Q: The target is a bacterial tautomerase family protein, with this sequence: MPHIAITMLPGRDMEKKKALARKLRAFVARELEVDALIVSVSVEDIPLDKWNESMARIPEGAILIPEQEKSEQGNGCKCCC

The starting binder is an antibody Fv, numbered sequentially along each chain: VH: QVQLVQSGAEVKKPGSSVKVSCKASGGTFENLRASWVRQAPGQGLEWMGWILALQENTNYAQKFQGRVIITADESSNTAYMELNSLKSEDTAVYYCAKLEIAYDSSTGRILSIYPSIWGQGTMVTVSS VL: DIVLTQTPLSLPVSLGDQASISCRSSQSLVGSDGNSYLHWYLQKPGQSPKLLIYKASDRASGVPDRFSGSGSGTDFTLKISRVEAEDLGVYFCSQGIGTKTITFGAGTKLELK

Structure prediction before any mutation:
Amino acid sequence: MPHIAITMLPGRDMEKKKALARKLRAFVARELEVDALIVSVSVEDIPLDKWNESMARIPEGAILIPEQEKSEQGNGCKCCC
Amino acid sequence: QVQLVQSGAEVKKPGSSVKVSCKASGGTFENLRASWVRQAPGQGLEWMGWILALQENTNYAQKFQGRVIITADESSNTAYMELNSLKSEDTAVYYCAKLEIAYDSSTGRILSIYPSIWGQGTMVTVSS
Amino acid sequence: DIVLTQTPLSLPVSLGDQASISCRSSQSLVGSDGNSYLHWYLQKPGQSPKLLIYKASDRASGVPDRFSGSGSGTDFTLKISRVEAEDLGVYFCSQGIGTKTITFGAGTKLELK
């Protein structure tokens, strides 16, 4: 049965976490065409100083959409001198 | 076990709207999965639409698309059906029913949904 | 949409008779698990419909074993081995494959001769 595991920095209260969990359950159930009752959601707060360690535990290739680097295209030239 | 109790009979004029409620008693309206089906006098069963509230998903029969709104309220254990722009041919008994889900145990995919427990019906009469 | 065709539309019987009602689907009702998802309802006079058979052959809770469902794919049959007075009413077949539409057959009225 699908399980959605979310890790995030601390700061959100339980009510916000439950609201997020319900929306994720609904969306995943619709997309996978499964009963929402078999979809579970966990939300775990990870302190900033543990964040990289937490991310490193995800198996290689399992991150299908990685965090994108912020792209900033200035008016300046990219040429090397 | 769970019983579905619908709101009372209504007499309406053409062009108006009706909103019928369907409340679970003797337990919770678990998962707020409901279908609405109507039956005109002497006629068969006509599916109007369903709601799968936990999945935030609704579906309506094409005939009623744009005129019917089906909602559910978890806090009150109640499903609702609103039918707008009423015509005399909308005179019917309106039933709510609890939906069951059959799914593939190996994949969890939904294979069928079907009514199980039905409410007592609500007569809606549309006359000028 | 999936069309369900019931035959006969009217079935006069005497108490104690066997009764047989047919339902044909315009499309296969077989799920990925190999089961067929055709359901039967009974609406007794003046009452709401009640689930009788689901998944072609499974009896709902409290349904007597004189009711049996059979068939697969597109052709289905509901049988009553010995009709009792409480069995009189209109029988509907129904489908709700996937998370799409729900449809009903036109109904078969089981009535006394």
């Amino acid at each position: 049965m699908p399980h959605i595991a979310i890790t995030m920095l601390p700061g959100r209260d339980m009510e916000k976490k439950k609201a997020l969990a319900r929306k994720l359950r609904a969306f995943v159930a619709r997309e996978l065409e499964v009963d929402a009752l078999i979809v579970s959601v966990s939300v775990e707060d990870i302190p900033l100083d543990k964040w990289n360690e937490s991310m490193a535990r995800i198996p290689e290739g399992a991150i299908l959409i990685p965090e994108q680097e912020k792209s900033e295209q200035g008016n300046g030239c990219k040429c090397c001198c | 076990q769970v019983q579905l109790v619908q709101s009372g009979a209504e007499v309406k004029k053409p062009g108006s709207s009706v909103k019928v409620s369907c409340k679970a008693s003797g337990g919770t309206f678990e998962n707020l999965r409901a279908s609405w089906v109507r039956q005109a006098p002497g006629q068969g069963l006509e599916w109007m639409g369903w709601i799968l509230a936990l999945q935030e998903n609704t579906n309506y029969a094409q005939k009623f698309q744009g005129r019917v709104i089906i909602t559910a309220d978890e806090s009150s254990n109640t499903a609702y059906m609103e039918l707008n722009s009423l015509k005399s041919e909308d005179t019917a008994v309106y039933y709510c029913a609890k939906l069951e889900i059959a799914y593939d145990s190996s994949t969890g995919r939904i294979l069928s949904i079907y009514p199980s427990i039905w409410g007592q019906g609500t007569m809606v009469t549309v006359s000028s | 949409d999936i069309v369900l065709t019931q035959t006969p539309l009217s079935l006069p019987v005497s108490l104690g008779d066997q009764a047989s009602i047919s339902c044909r689907s315009s499309q296969s009702l077989v799920g990925s698990d190999g089961n067929s998802y055709l359901h039967w309802y009974l609406q007794k006079p003046g009452q709401s419909p009640k689930l009788l058979i689901y998944k072609a052959s499974d009896r709902a809770s409290g349904v007597p074993d004189r009711f049996s469902g059979s068939g697969s794919g597109t052709d289905f049959t509901l049988k009553i081995s010995r009709v009792e007075a409480e069995d009189l009413g209109v029988y509907f077949c129904s489908q709700g494959i996937g998370t799409k539409t729900i449809t009903f057959g036109a109904g078969t009225k089981l009535e006394l001769k």

A: Every structure and outcome here comes from computational prediction, not from an assay.

Q: In the first trial, what are VH Q55N, VH R109K and VL G98K likely to do to binding?

A: Likely diminish it. In CDR-H2, VH Q55 hydrogen-bonds to target R30 and the V34 backbone, while in CDR-H3, VH R109 forms a salt bridge with target E33. VL G98 has no stable contact. The variant cannot be placed reliably, so the cause is unclear. Changes carry forward only when they beat the best design so far, and the starting design stays.

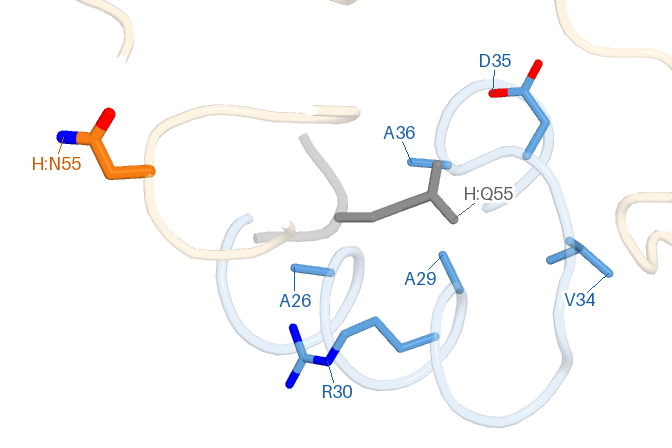
VH Q55N overlaid on the earlier pose near target R30, V34 and A36, with the old side chain gray, the new orange and target residues blue. Only one of the repeated predictions is pictured each time, with dashes for its possible hydrogen bonds; the description keeps to bonds found in a majority of the models.

Q: Do VH I101P and R109I weaken the interaction?

A: No, the predicted interaction is essentially unaffected. Proline loosens the contact VH I101 has with target D35, and isoleucine trades the salt bridge for a graze along target L32, E33 and V34. That bridge appears dispensable in this combination.

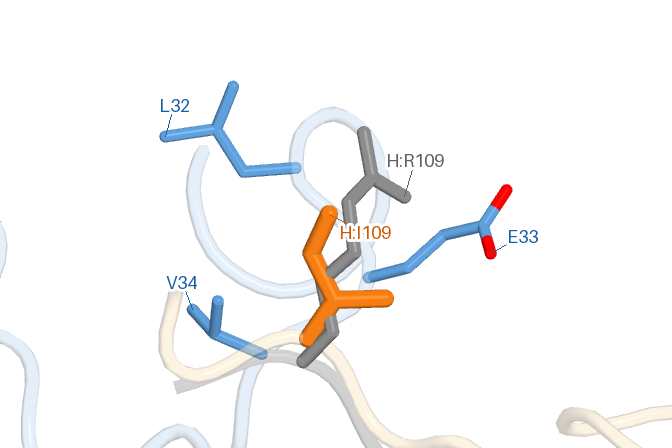
VH R109I beside target L32, E33 and V34.

Q: If we introduced VH Q55Y, G108M and R109I, should we expect improvement?

A: No, expect a decline, with no dependable placement. VH R109I is tolerated in the previous trial, so suspicion falls on the added bulk: tyrosine where VH Q55 nestles against target A29 and A36, or methionine where VH G108 skims target V34 and I38.

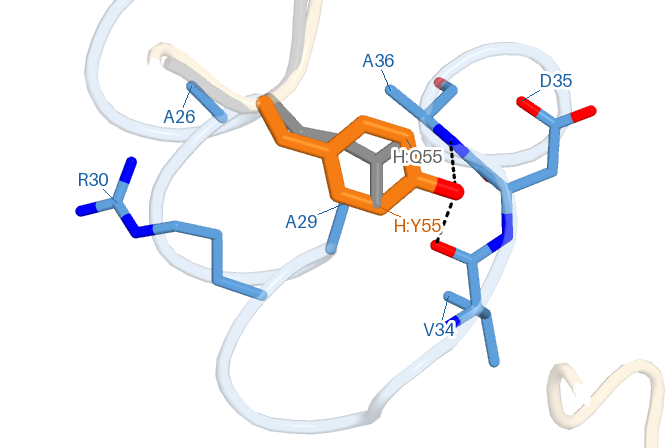
VH Q55Y near target A29, R30, V34 and A36.

Q: Assess whether VH Q55S, E56D and N57K damage binding.

A: They don't; predicted binding is stable. Serine keeps the hydrogen bond to target R30, which uses the binder's backbone, but loses glutamine's other contacts. VH D56 still rests on target A26, and VH K57 on target R30. The loop seems able to hold its place with different side chains.

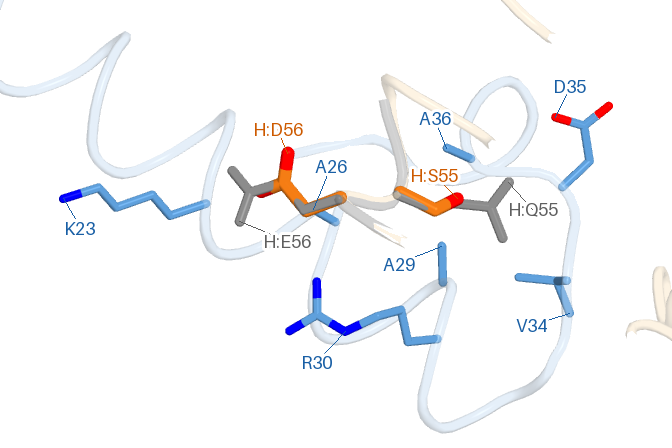
VH Q55S and E56D near target A26, R30 and V34.

Q: Is binding gained or reduced with VH E56L, S105L and I110E?

A: Reduced, in the prediction, and the binding mode becomes uncertain. VH E56 lies against target A26, and VH S105 only brushes target M1. VH I110 lies on target E33 and V34, with a backbone hydrogen bond to E33. Glutamate there might be repelled by the acidic loop, though no change is isolated.

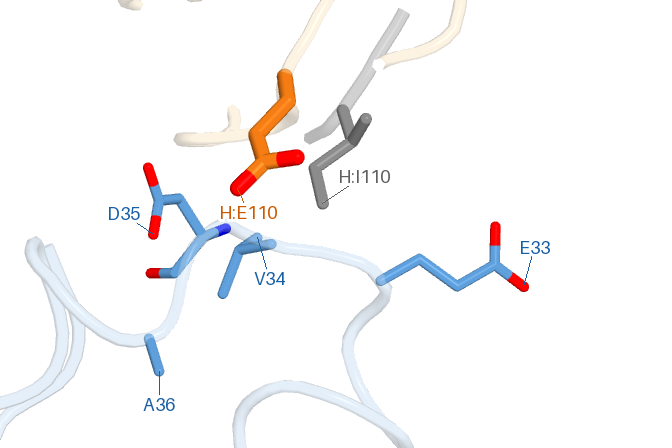
VH I110E near target E33, V34 and D35.

Q: What are VH E56D, N57M and I110F likely to do to binding?

A: Likely diminish it, leaving no trustworthy pose. VH E56D has already been tolerated, which points toward methionine replacing a polar neighbor of target R30, or phenylalanine crowding the spot where VH I110 meets target E33 and V34.

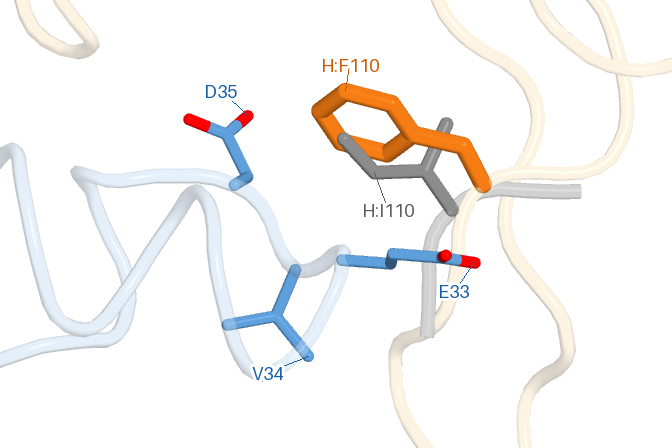
VH I110F near target E33, V34 and D35.

Q: Do VH N57D and VL T99Y weaken the interaction?

A: No, the predicted interaction tightens, and this becomes the best design so far. VH D57 stays against target R30, where a negative charge plausibly helps. In CDR-L3, VL Y99 reaches target E33, which threonine does not steadily do. VH L54 also gains contact with target L37, and VH Y103 with target I38, while VH Q55 leaves target A29 and hydrogen-bonds to the A36 backbone. Either change could be responsible.

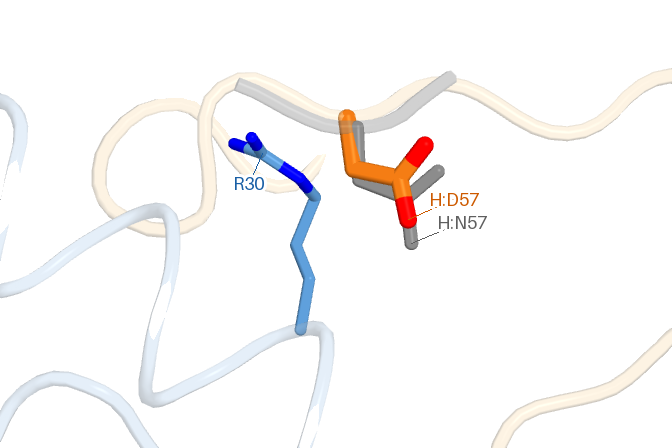
VH N57D beside target R30.

Q: If we introduced VH L54F and E56D, should we expect improvement?

A: No, expect a decline. Leucine's contact with target L37 gives way to glancing contacts from phenylalanine, and the shorter aspartate only grazes target A26. The ring may fit poorly against these helices, loosening its neighbor too.

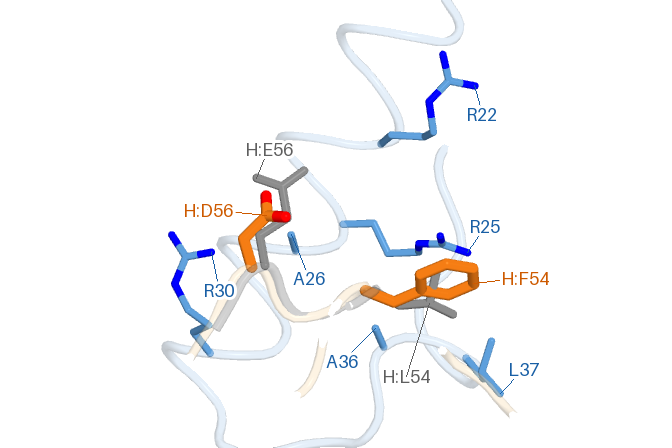
VH L54F and E56D near target R25, A26, R30 and L37.

Q: Assess whether VH D57E and I110L damage binding.

A: They do; predicted binding suffers. Glutamate still meets target R30, and leucine keeps isoleucine's contacts with target E33, V34 and D35. VL K100 even gains a salt bridge to target E33. However, VH I101 loses target D35 and VH Y103 loses target I38, suggesting that these conservative changes subtly shift CDR-H3.

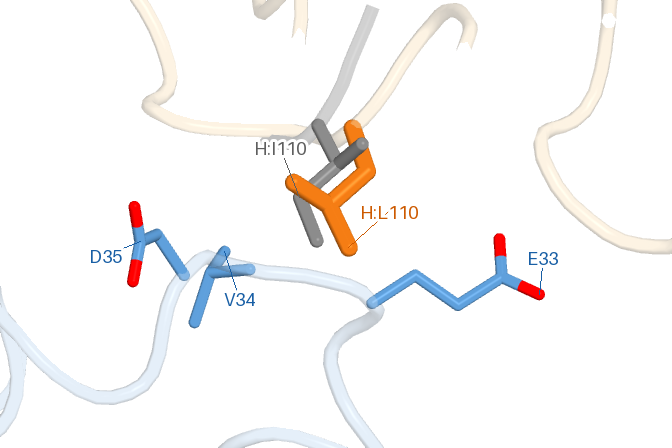
VH I110L beside target E33, V34 and D35.

Q: Is binding gained or reduced with VH E56G and D57G?

A: Greatly reduced, by prediction, and the pose is unresolved. The side chains that meet target A26 and R30 both vanish, along with their negative charges. Adjacent glycines may also leave CDR-H2 too flexible.

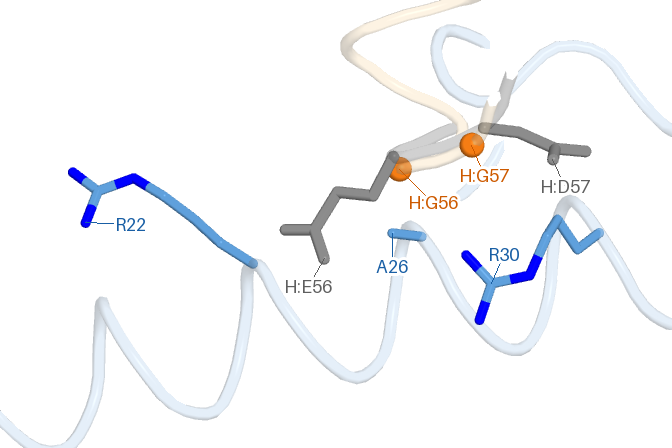
VH E56G and D57G near target A26 and R30.

Q: What are VH R109I and I110L likely to do to binding?

A: Likely diminish it. The salt bridge to target E33 goes, and leucine keeps the backbone hydrogen bond but slips off target D35. Once again, VH I101 and Y103 lose their contacts. That pattern accompanies both trials with VH I110L, hinting that isoleucine's branching helps position the loop.

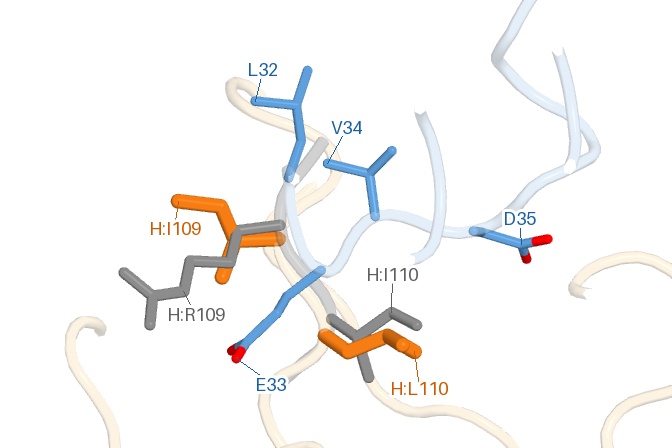
VH R109I and I110L near target L32, E33, V34 and D35.

Q: Do VH R33I, VH L54A and VL Y99E weaken the interaction?

A: Yes, the predicted interaction weakens sharply, with no clear docking position. In CDR-H1, isoleucine cannot replace the salt bridge from VH R33 to target D35. Alanine shortens the side chain resting on target L37, and VL E99 would put an acid beside target E33. Each could contribute.

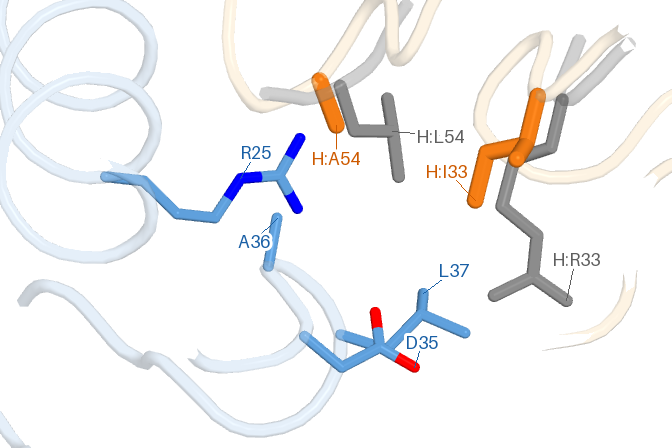
VH R33I and L54A near target D35 and L37.

Q: If we introduced VH E56M, VH G108N and VL Y99K, should we expect improvement?

A: No, expect a steep decline and an uncertain pose. Lysine might seem to suit target E33, but it removes the tyrosine ring lying there. Methionine removes the acid beside target A26, and asparagine may strain the loop at VH G108. Their effects cannot be separated.

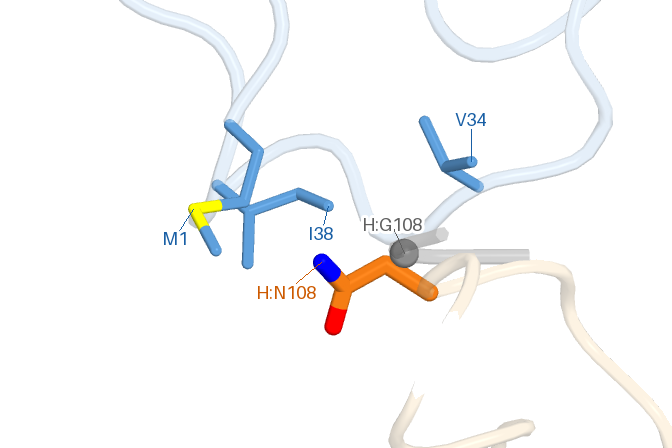
VH G108N near target M1, V34 and I38.

Q: Assess whether VH N31T, E56Q and T107L damage binding.

A: They do; predicted binding suffers. Yet VH 31 still touches target L37, VH 56 still meets target A26, and VH 107 still only skims target V34. The contacts do not explain the decline.

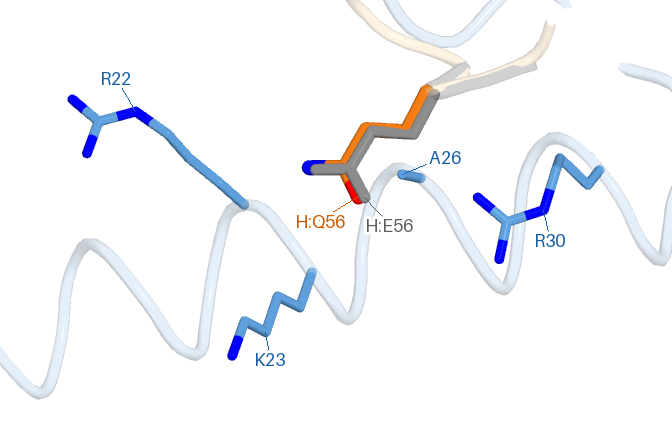
VH E56Q near target R22, K23, A26 and R30.

Q: Is binding gained or reduced with VH N31V, Q55I and Y103R?

A: Reduced, in the prediction. VH R103 adds a salt bridge to target D35 and stays on I38, but VH V31 loses target L37. VH I55 takes over target A26 from VH E56 and cannot make glutamine's hydrogen bonds to the target V34 and A36 backbone. These losses apparently outweigh the new bridge.

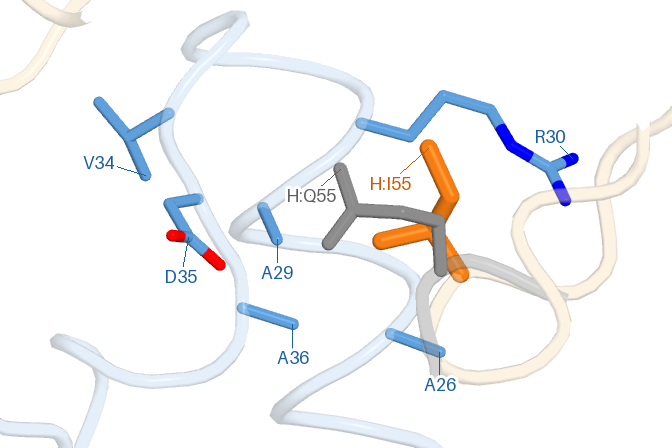
VH Q55I near target A26, R30, V34 and A36.

Q: What are VH L52M, Q55N and R109K likely to do to binding?

A: Likely enhance it, making this the best design so far. VH N55 preserves glutamine's hydrogen bonds, and VH K109 keeps the salt bridge while also lying against target E33. VH 52 has no stable contact before or after. VH N31 gains a hydrogen bond to target D35, although VH I110 leaves that residue and VH Y103 leaves target I38. The closer fit at target E33 and the new bond may explain the gain.

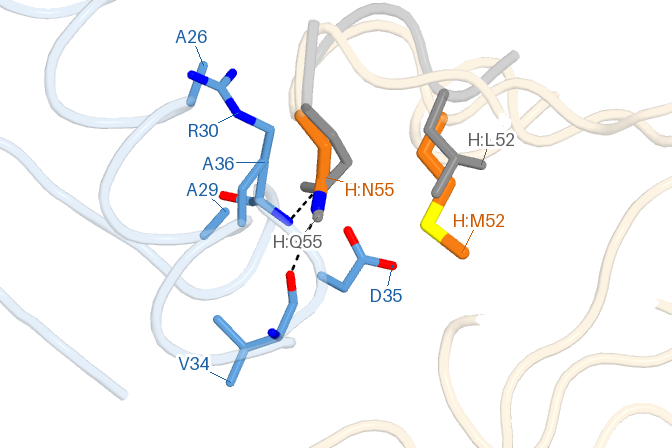
VH Q55N and L52M, with target R30, V34 and A36.

Q: Do VH E30Y, R33V and I101N weaken the interaction?

A: Yes, the predicted interaction is far weaker, and no reliable pose emerges. VH E30 lies against target L37, while VH R33 and I101 both engage target D35. Both trials that remove VH R33 fare very poorly, suggesting its salt bridge matters, though neither isolates it.

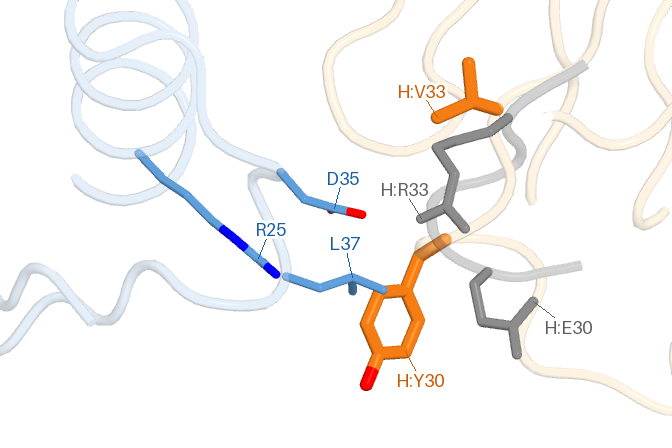
VH E30Y and R33V overlaid on the earlier pose near target R25, D35 and L37.

Q: If we introduced VH Y103S, VL S57T and VL G98K, should we expect improvement?

A: Yes, improvement is expected, and all three are kept. None of these positions steadily touches the target before or after, so the contacts offer no explanation. With VL G98K, every change from the unfavorable first trial is now present, suggesting that their effects depend on the surrounding sequence.

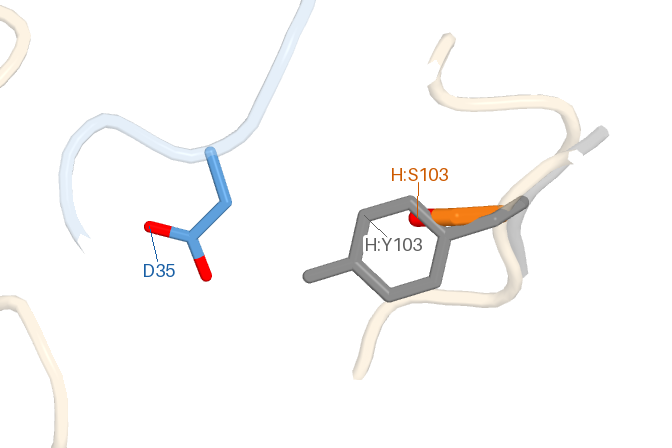
VH Y103S near target D35.

Q: Which design is best overall?

A: This last one, predicted to bind far better than the start, with moderate confidence in its interface. It carries VH L52M, Q55N, N57D, Y103S and R109K, plus VL S57T, G98K and T99Y.

Its sequence is: VH: QVQLVQSGAEVKKPGSSVKVSCKASGGTFENLRASWVRQAPGQGLEWMGWIMALNEDTNYAQKFQGRVIITADESSNTAYMELNSLKSEDTAVYYCAKLEIASDSSTGKILSIYPSIWGQGTMVTVSS VL: DIVLTQTPLSLPVSLGDQASISCRSSQSLVGSDGNSYLHWYLQKPGQSPKLLIYKATDRASGVPDRFSGSGSGTDFTLKISRVEAEDLGVYFCSQGIKYKTITFGAGTKLELK

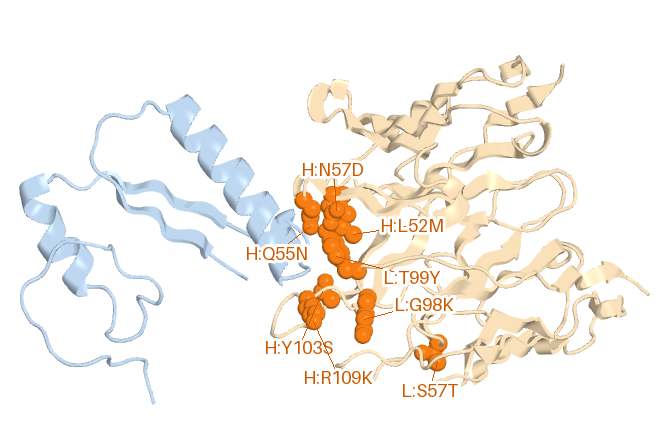
The final complex, with the target pale blue, the binder pale orange and side chains that differ from the start as orange spheres.

Q: What does this target want from a binder?

A: The predictions favor a close fit around the target's acidic E33–V34–D35 loop and its flanking helices. Target D35 pairs with arginine at VH 33, supported by VH N31 and I101. Target E33 is met by lysine at VH 109, tyrosine at VL 99 and the backbone of VH 110, where isoleucine is favored.

On the helices, the favored arrangement has leucine at VH 54 against target R25, acids at VH 56 and 57 against target A26 and R30, and VH E30 and N31 against target L37. An amide at VH 55 can hydrogen-bond to the target's backbone at V34 and A36.

The predictions disfavor combinations that remove VH R33 or VL Y99, replace VH I110, enlarge VH G108, put aromatic rings at VH 54 or 55, or strip VH 56 and 57 to glycine. Since every trial combines changes, these preferences remain inferences.